Client: A tryptophan sits on a loop of this site, right beside a glutamate. The target is a lipid/polyisoprenoid-binding YceI-like domain-containing protein from Alphaproteobacteria.

Target sequence: MKFRYLLAALPLAAAPLLAAAPATAADWAVDTAKSRLGFSGVQTGAPFQGGFGKWSAEIAFDPAHPEAGHAQVTIDLASARSGDPQRDGALPQTDWFNVKQFPEARFEATGFVAKGGNAYEAPGKLTIRGIAKDVVLPFTLEITGDKAEAKGHLNLVRTGFGVGQGVWATGEWVALDVGVDVDLVATKSGS

Starting 64-residue minibinder: MSEEEAEFYARSQEIIEDIAEAAKGMSKEEKREAANEVIEKWEKEGVKVDDAMYDYIFNFLGLI

A model of the two together, with the target as the first chain:
């Protein structure tokens, strides 16, 4: 039996207008093999560091117009490795990243701010474990020809994203303050 | 991660959470004692805590 109806469109033209000017297309190709997206913390008084092995980034940035730039970074949380099997086994579990329910973290930034010299800030929204918060990523940028390297660091309180539930929320066993480090290498895309 | 690895970590985290709650605020030696008591309770309920899981739990909690 045929399904017949109305594909008569609805001319609901209440579209507000706005065409957002289209975001500038991504114009840097990130070399994840030469880049690092790392994390750090303190567990029972001992500092630790690790990194994410699988992530991607879409970046549009022109140093002459940083306010028109944008970045979207997607991180596979199951790829977290700290070099300690005990820690690496816990990170994907329910009380931590809960990767079964929240497989990815995401950072979205628009409108970069020049701070003088090679220093910049990327105001954006960071989502981890389904919780989004406004953050500002400070970074330095070095461009040589078609290559760029950005280095940044962000301090976070992990419980603000629900990372470390229940008994892990007090800081007794794992410090609440954690660090994120970015060393991103990219080449200008395109022609 | 294999299903076996995922089950190992999930079970270990359940035990670790019980230990962290029972041992809250204790000295390191008292935490070790509480950890052994909690593991014994899980074993009495039929959960096998082999050497690998025992080492994982104690390393995670800094009780080596």
């Amino acid at each position: 039996m045929k399904f017949r109806y109305l594909l008569a469109a609805l001319p609901l033209a209440a579209a507000p207008l706005l065409a957002a000017a289209p975001a500038t297309a991504a114009d840097w190709a990130v070399d994840t093999a030469k880049s690092r997206l790392g994390f750090s913390g303190v567990q029972t008084g001992a500092p630790f560091q690790g990194g994410f092995g699988k992530w991607s980034a879409e970046i549009a940035f022109d140093p002459a117009h940083p306010e028109a730039g944008h970045a979207q970074v997607t991180i596979d949380l199951a790829s977290a490795r700290s070099g300690d099997p005990q820690r690496d086994g816990a990170l994907p579990q329910t009380d931590w990243f809960n990767v079964k329910q929240f497989p990815e973290a995401r950072f979205e930034a628009t409108g970069f701010v020049a701070k003088g010299g090679n220093a910049y800030e990327a105001p954006g929204k960071l989502t981890i474990r389904g919780i989004a918060k406004d953050v500002v990523l400070p970074f330095t940028l070095e461009i040589t020809g078609d290559k760029a390297e950005a280095k940044g660091h962000l301090n976070l309180v992990r419980t603000g994203f629900g990372v470390g539930q229940g008994v892990w929320a007090t800081g007794e066993w794992v410090a609440l303050d954690v660090g994120v480090d970015v060393d991103l290498v990219a080449t200008k895309s395109g022609s | 991660m294999s299903e076996e690895e995922a089950e190992f970590y999930a079970r270990s985290q359940e035990i670790i959470e019980d230990i962290a709650e029972a041992a809250k605020g204790m000295s390191k030696e008292e935490k070790r004692e509480a950890a052994n008591e909690v593991i014994e309770k899980w074993e009495k309920e039929g959960v096998k805590v082999d050497d690998a899981m025992y080492d994982y739990i104690f390393n995670f909690l800094g009780l080596i």

Consultant: Every structure and outcome here is a computed prediction, with no laboratory measurement behind it. All mutations are in the binder, and the partners they touch belong to the target.

Client: The first round is Gly25Arg + Tyr56His. Gly25's backbone hydrogen-bonds to target Glu172, while Tyr56 lies against Gln86 and bonds to its backbone.

Consultant: Predicted binding is about the same, so the starting design remains the current lead. Arg25 keeps the backbone bond, which needs no particular side chain, and His56 still bonds to Gln86.

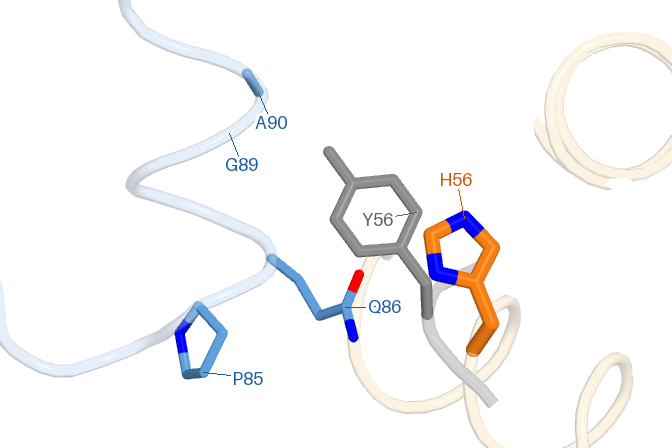
Tyr56His near target Pro85, Gln86, Gly89 and Ala90, with the old side chain gray, the new one orange and target residues blue. Here and below, any dashes link polar atoms that lie close in one sampled model; the text counts only contacts that most of the models share.

Client: What about Tyr9His + Lys31Phe? Tyr9 rests on Gly89 and Gln93; Lys31 forms a salt bridge with Glu172 and leans on Trp173.

Consultant: Predicted binding is far weaker, with no reliable placement of the binder. Phenylalanine cannot pair with glutamate's charge, a plausible cause, though either mutation could be responsible.

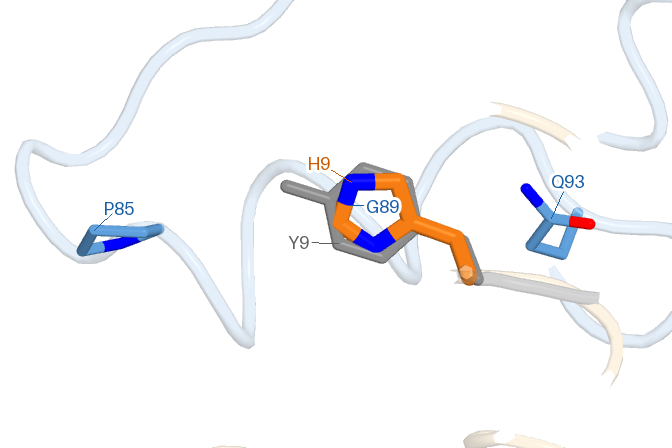
Tyr9His beside target Pro85, Gly89 and Gln93.

Client: And Ala10Lys + Ala23Ser, in the first helix? Ala10 grazes Gln93, and Ala23 sits against Trp173.

Consultant: Predicted binding hardly changes, and neither is kept. Lys10 finds no lasting partner, and Ser23 only brushes Glu172 and Trp173, suggesting these alanines contribute little.

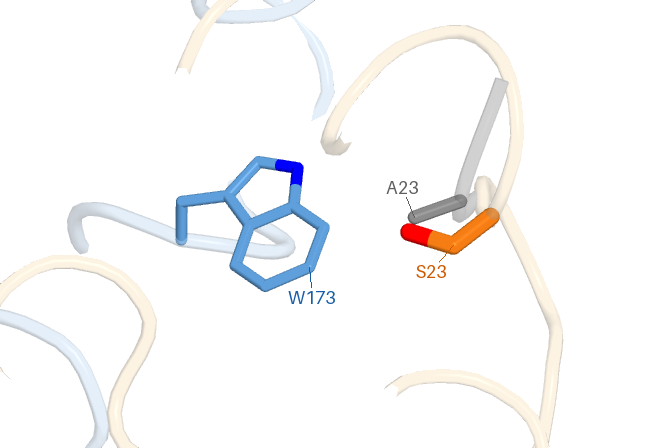
Ala23Ser beside target Trp173.

Client: Next is Ala10Thr + Lys24Asn. Ala10 skims Gln93, and loop residue Lys24 just reaches Glu172.

Consultant: Predicted binding stays level, so the current lead stands. Thr10 has no stable contact, while Asn24 lightly touches Val167, Thr170, Glu172 and Trp173, probably too loosely to matter.

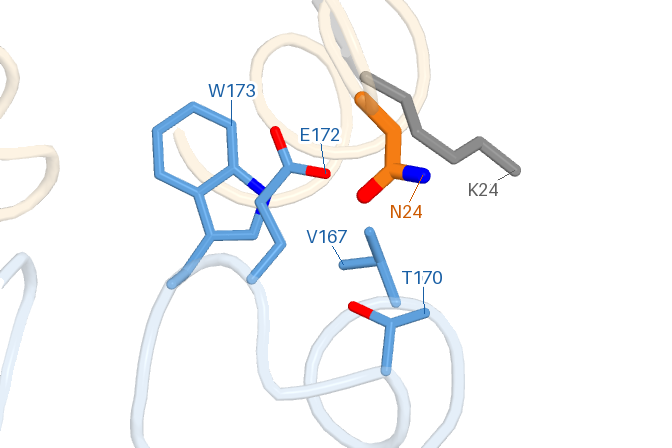
Lys24Asn near target Val167, Thr170, Glu172 and Trp173.

Client: How does Tyr9Arg + Glu17Asp fare? Tyr9 contacts Gly89 and Gln93, and Glu17 lies near the similarly charged Asp95.

Consultant: It gives weaker predicted binding and no trustworthy arrangement. Aspartate retains the negative charge and suits helices less well, while arginine removes an aromatic ring. Either might hurt.

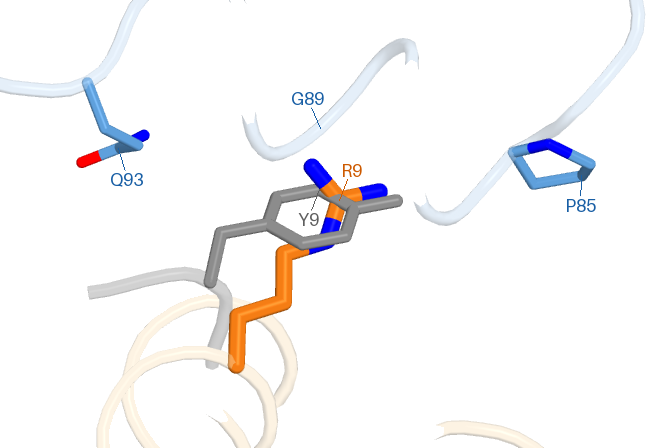
Tyr9Arg beside target Pro85, Gly89 and Gln93.

Client: Then Ile16Ala + Leu61Lys? Both original residues touch Trp168, and Leu61 also meets Trp173.

Consultant: Predicted binding is much weaker, and the binder's position is uncertain. Shrinking one hydrophobic side chain and charging another likely strips nonpolar cover from the tryptophans.

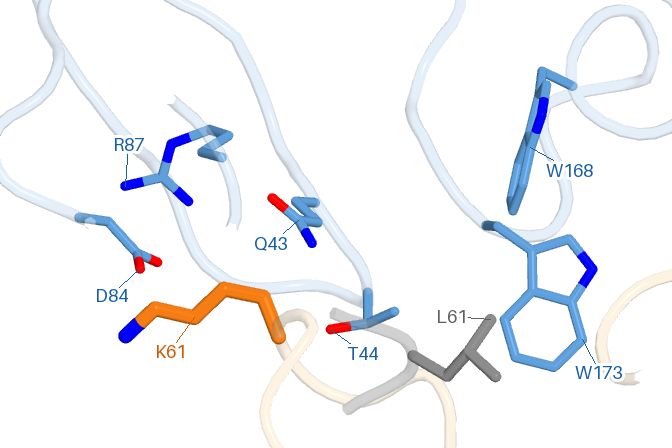
Leu61Lys, overlaid on the earlier design's pose, with target Gln43, Thr44, Asp84, Arg87, Trp168 and Trp173.

Client: Consider Lys24Glu + Phe60Tyr. Lys24 grazes Glu172. Phe60 nestles against Ala90, Trp96 and Trp168, with a backbone bond to target Gln43.

Consultant: The result is weaker predicted binding. Tyr60 hydrogen-bonds to Trp96, but Glu24 presses against Glu172, and binder Tyr56 loses its bond to Gln86. Charge repulsion or the cost of burying a hydroxyl may outweigh the gains.

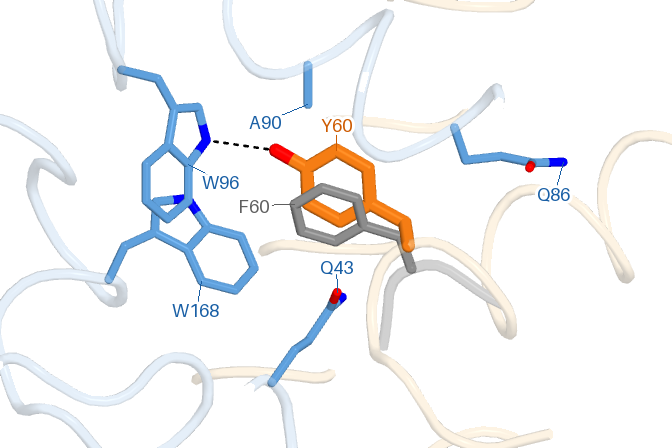
Phe60Tyr among target Gln43, Gln86, Ala90, Trp96 and Trp168.

Client: What of Gly25Asn + Lys31Met? Gly25 holds Glu172 through its backbone; Lys31 holds it by charge and touches Trp173.

Consultant: Predicted binding becomes far weaker, without a dependable pose. Methionine is long like lysine but neutral, which again implicates the salt bridge, although the loop mutation may contribute.

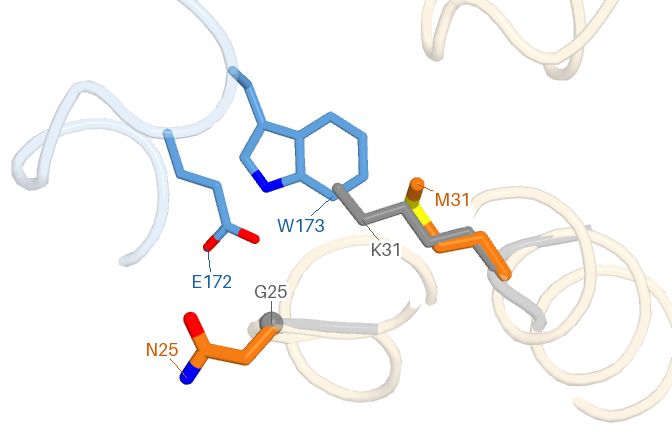
Gly25Asn + Lys31Met near target Glu172 and Trp173.

Client: And Ala20Trp + Leu61Met? Ala20 sits against Val167, Trp168 and Trp173, and Leu61 shares both tryptophans.

Consultant: Far weaker predicted binding follows, with no clear docking position. I suspect tryptophan is too bulky for the alanine's space, but this round cannot separate the mutations.

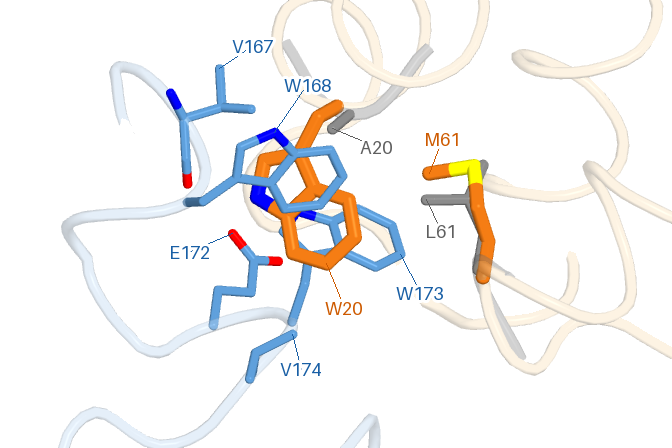
Ala20Trp + Leu61Met, overlaid on the earlier design's pose, with target Val167, Trp168, Glu172, Trp173 and Val174.

Client: Next comes Met1Phe + Phe60Asn. Met1 brushes Pro92, while Phe60 contacts Ala90, Trp96, Trp168 and target Gln43.

Consultant: Predicted binding is weaker, and the complex is poorly defined. A small polar asparagine probably cannot replace Phe60's broad nonpolar face.

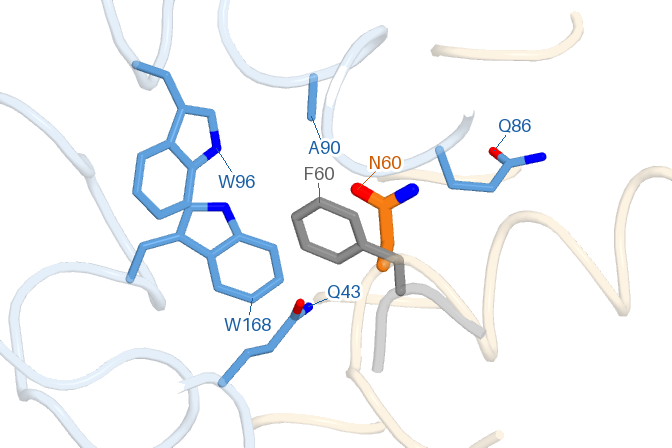
Phe60Asn among target Gln43, Gln86, Ala90, Trp96 and Trp168.

Client: How about Asp55Tyr + Leu61Tyr, in the third helix? Asp55 has no regular partner; Leu61 meets Trp168 and Trp173.

Consultant: That pair makes predicted binding much weaker and leaves no convincing pose. A rigid ring at 61 may crowd the tryptophans, though Tyr55 could also interfere.

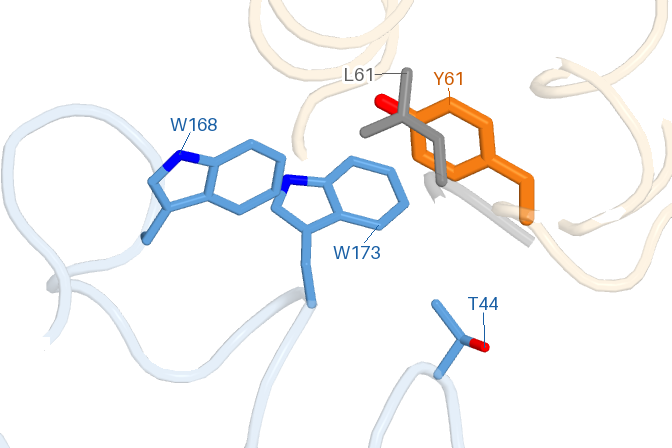
Leu61Tyr beside target Thr44, Trp168 and Trp173.

Client: And Asn59Arg + Leu61Met? Asn59 lies against Gln86, and Leu61 against the same tryptophans.

Consultant: Predicted binding is stronger, and this becomes the current lead. Met61 retains only Trp173, Arg59 has no consistent partner, and binder Phe60 gains contact with Gln86. Flexible methionine may fit more comfortably, but the contacts don't clearly explain the gain.

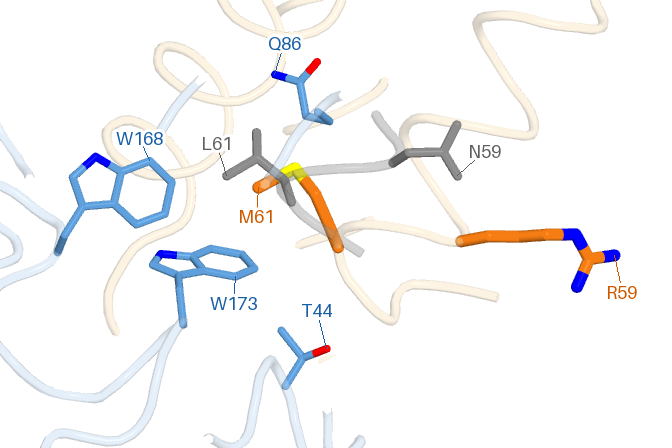
Asn59Arg + Leu61Met near target Thr44, Gln86, Trp168 and Trp173.

Client: What does Glu45Gln + Met61Leu do? Glu45 has no stable target contact, and Met61 touches Trp173.

Consultant: It leaves predicted binding weaker, although Leu61 regains Trp168. Since Gln45 also lacks a partner, this suggests methionine is preferable at 61, and it stays.

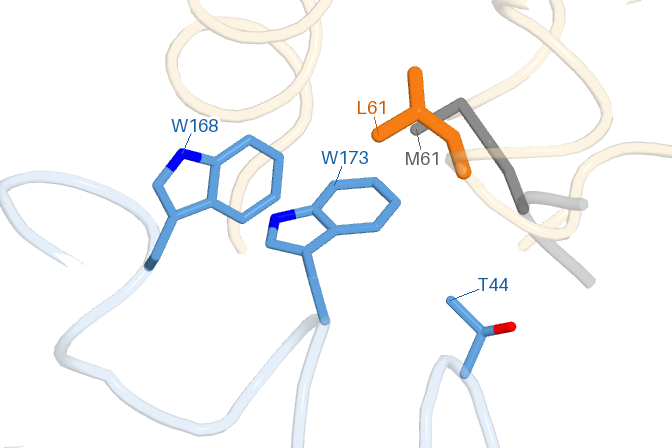
Met61Leu beside target Thr44, Trp168 and Trp173.

Client: Then Arg32Lys + Tyr56Asn? Arg32 has no lasting partner. In the current lead, Tyr56 bonds to Asp84 and rests on Gln86.

Consultant: Predicted binding is far stronger, and both mutations carry forward. Asn56 hydrogen-bonds to Gln86, which also gains bonds from binder Gln13 and the backbone of Tyr9. The smaller amide may let Gln86 settle between the helices. Lys32 makes no persistent contact, but an indirect contribution is possible.

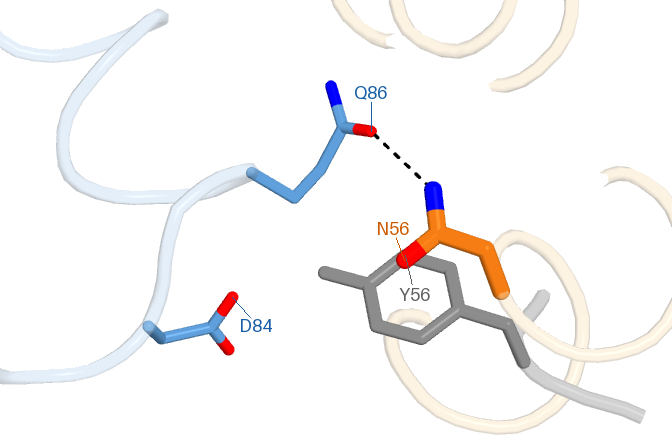
Tyr56Asn beside target Asp84 and Gln86.

Client: What about Ser12Leu + Lys31Trp? Ser12 grazes Gln86; Lys31 pairs with Glu172 and lies along Trp173.

Consultant: Here predicted binding is far weaker. Leu12 still only grazes Gln86, and Trp31 touches both old partners but cannot form the salt bridge. Binder Asn56 also loses its Gln86 bond. Packing apparently cannot replace those polar links.

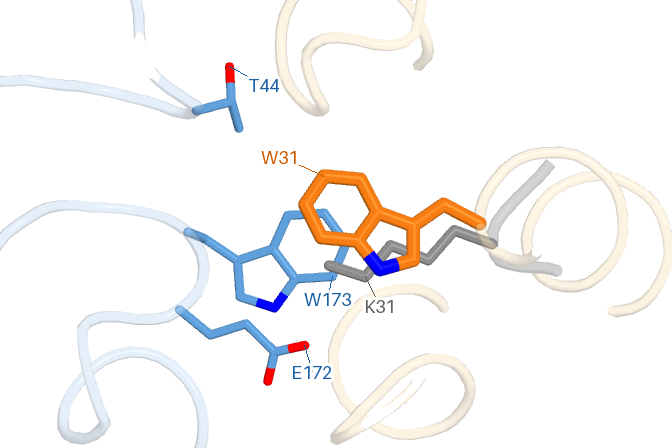
Lys31Trp beside target Thr44, Glu172 and Trp173.

Client: And Tyr9Phe + Gly25Glu? Tyr9 now rests on Pro85 and Gln86, with a backbone bond to the latter. Gly25's backbone bonds to Glu172.

Consultant: Predicted binding turns much weaker, though those contacts all survive. A salt bridge that binder Arg59 makes with Asp84 in the current lead disappears. Glu25 may repel Glu172, or the tyrosine hydroxyl may matter; the contacts don't settle it.

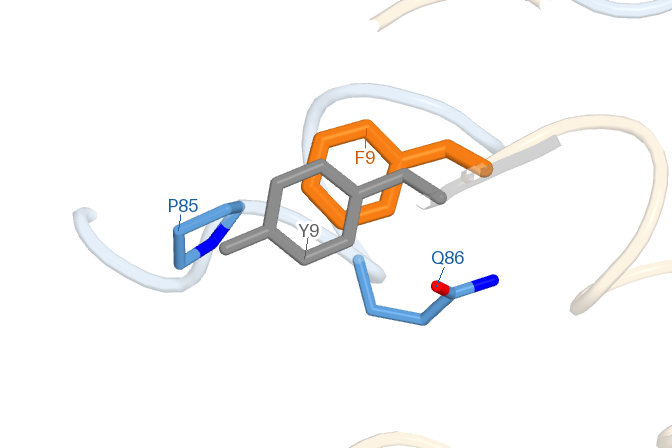
Tyr9Phe beside target Pro85 and Gln86.

Client: How does Ala20Leu + Arg59Gly fare? Ala20 meets Val167, Trp168 and Trp173, and Arg59 pairs with Asp84.

Consultant: Predicted binding is far weaker. Leu20 keeps those partners, but binder Ile16 and Glu17 lose Trp168, as though wedged away. Gly59 gives up the salt bridge and may loosen its helix.

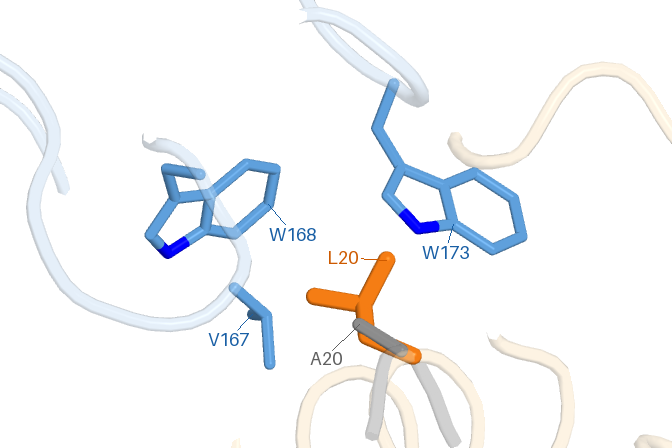
Ala20Leu against target Val167, Trp168 and Trp173.

Client: Which design comes out best overall?

Consultant: The one carrying Arg32Lys + Tyr56Asn + Asn59Arg + Leu61Met. Its interface is confidently modelled, and its predicted binding is far stronger than the starting design's.

Final sequence: MSEEEAEFYARSQEIIEDIAEAAKGMSKEEKKEAANEVIEKWEKEGVKVDDAMYDNIFRFMGLI

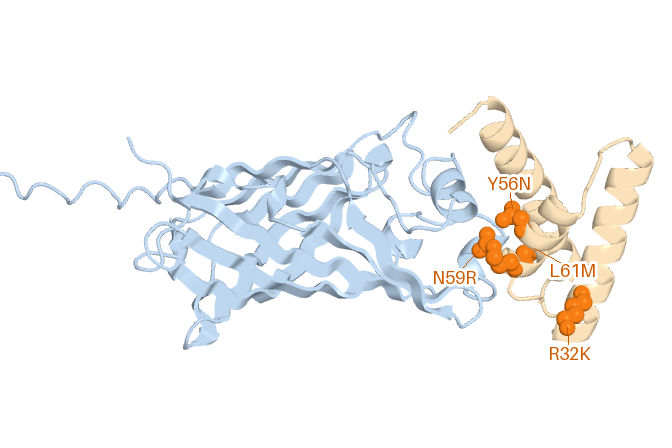
The whole final complex, with the target pale blue, the binder pale orange and side chains that differ from the start as orange spheres.

Client: So what does this target want from a binder?

Consultant: Around target Val167, Trp168 and Trp173, the predictions favor closely fitting nonpolar side chains: Ile16, a small Ala20 and a flexible Met61. At target Gln86, they favor hydrogen bonds from the amides of Asn56 and Gln13, flanked by aromatic Tyr9 and Phe60. They also favor positive charges, Lys31 and Arg59, facing target Glu172 and Asp84.

They disfavor bulk at binder position 20, lysine or tyrosine at 61, neutral residues at 31, and glutamate at 24 or 25. Every tested replacement of Tyr9 or Phe60 also comes with weaker predicted binding. Because the mutations come in pairs, each single-position preference remains an inference.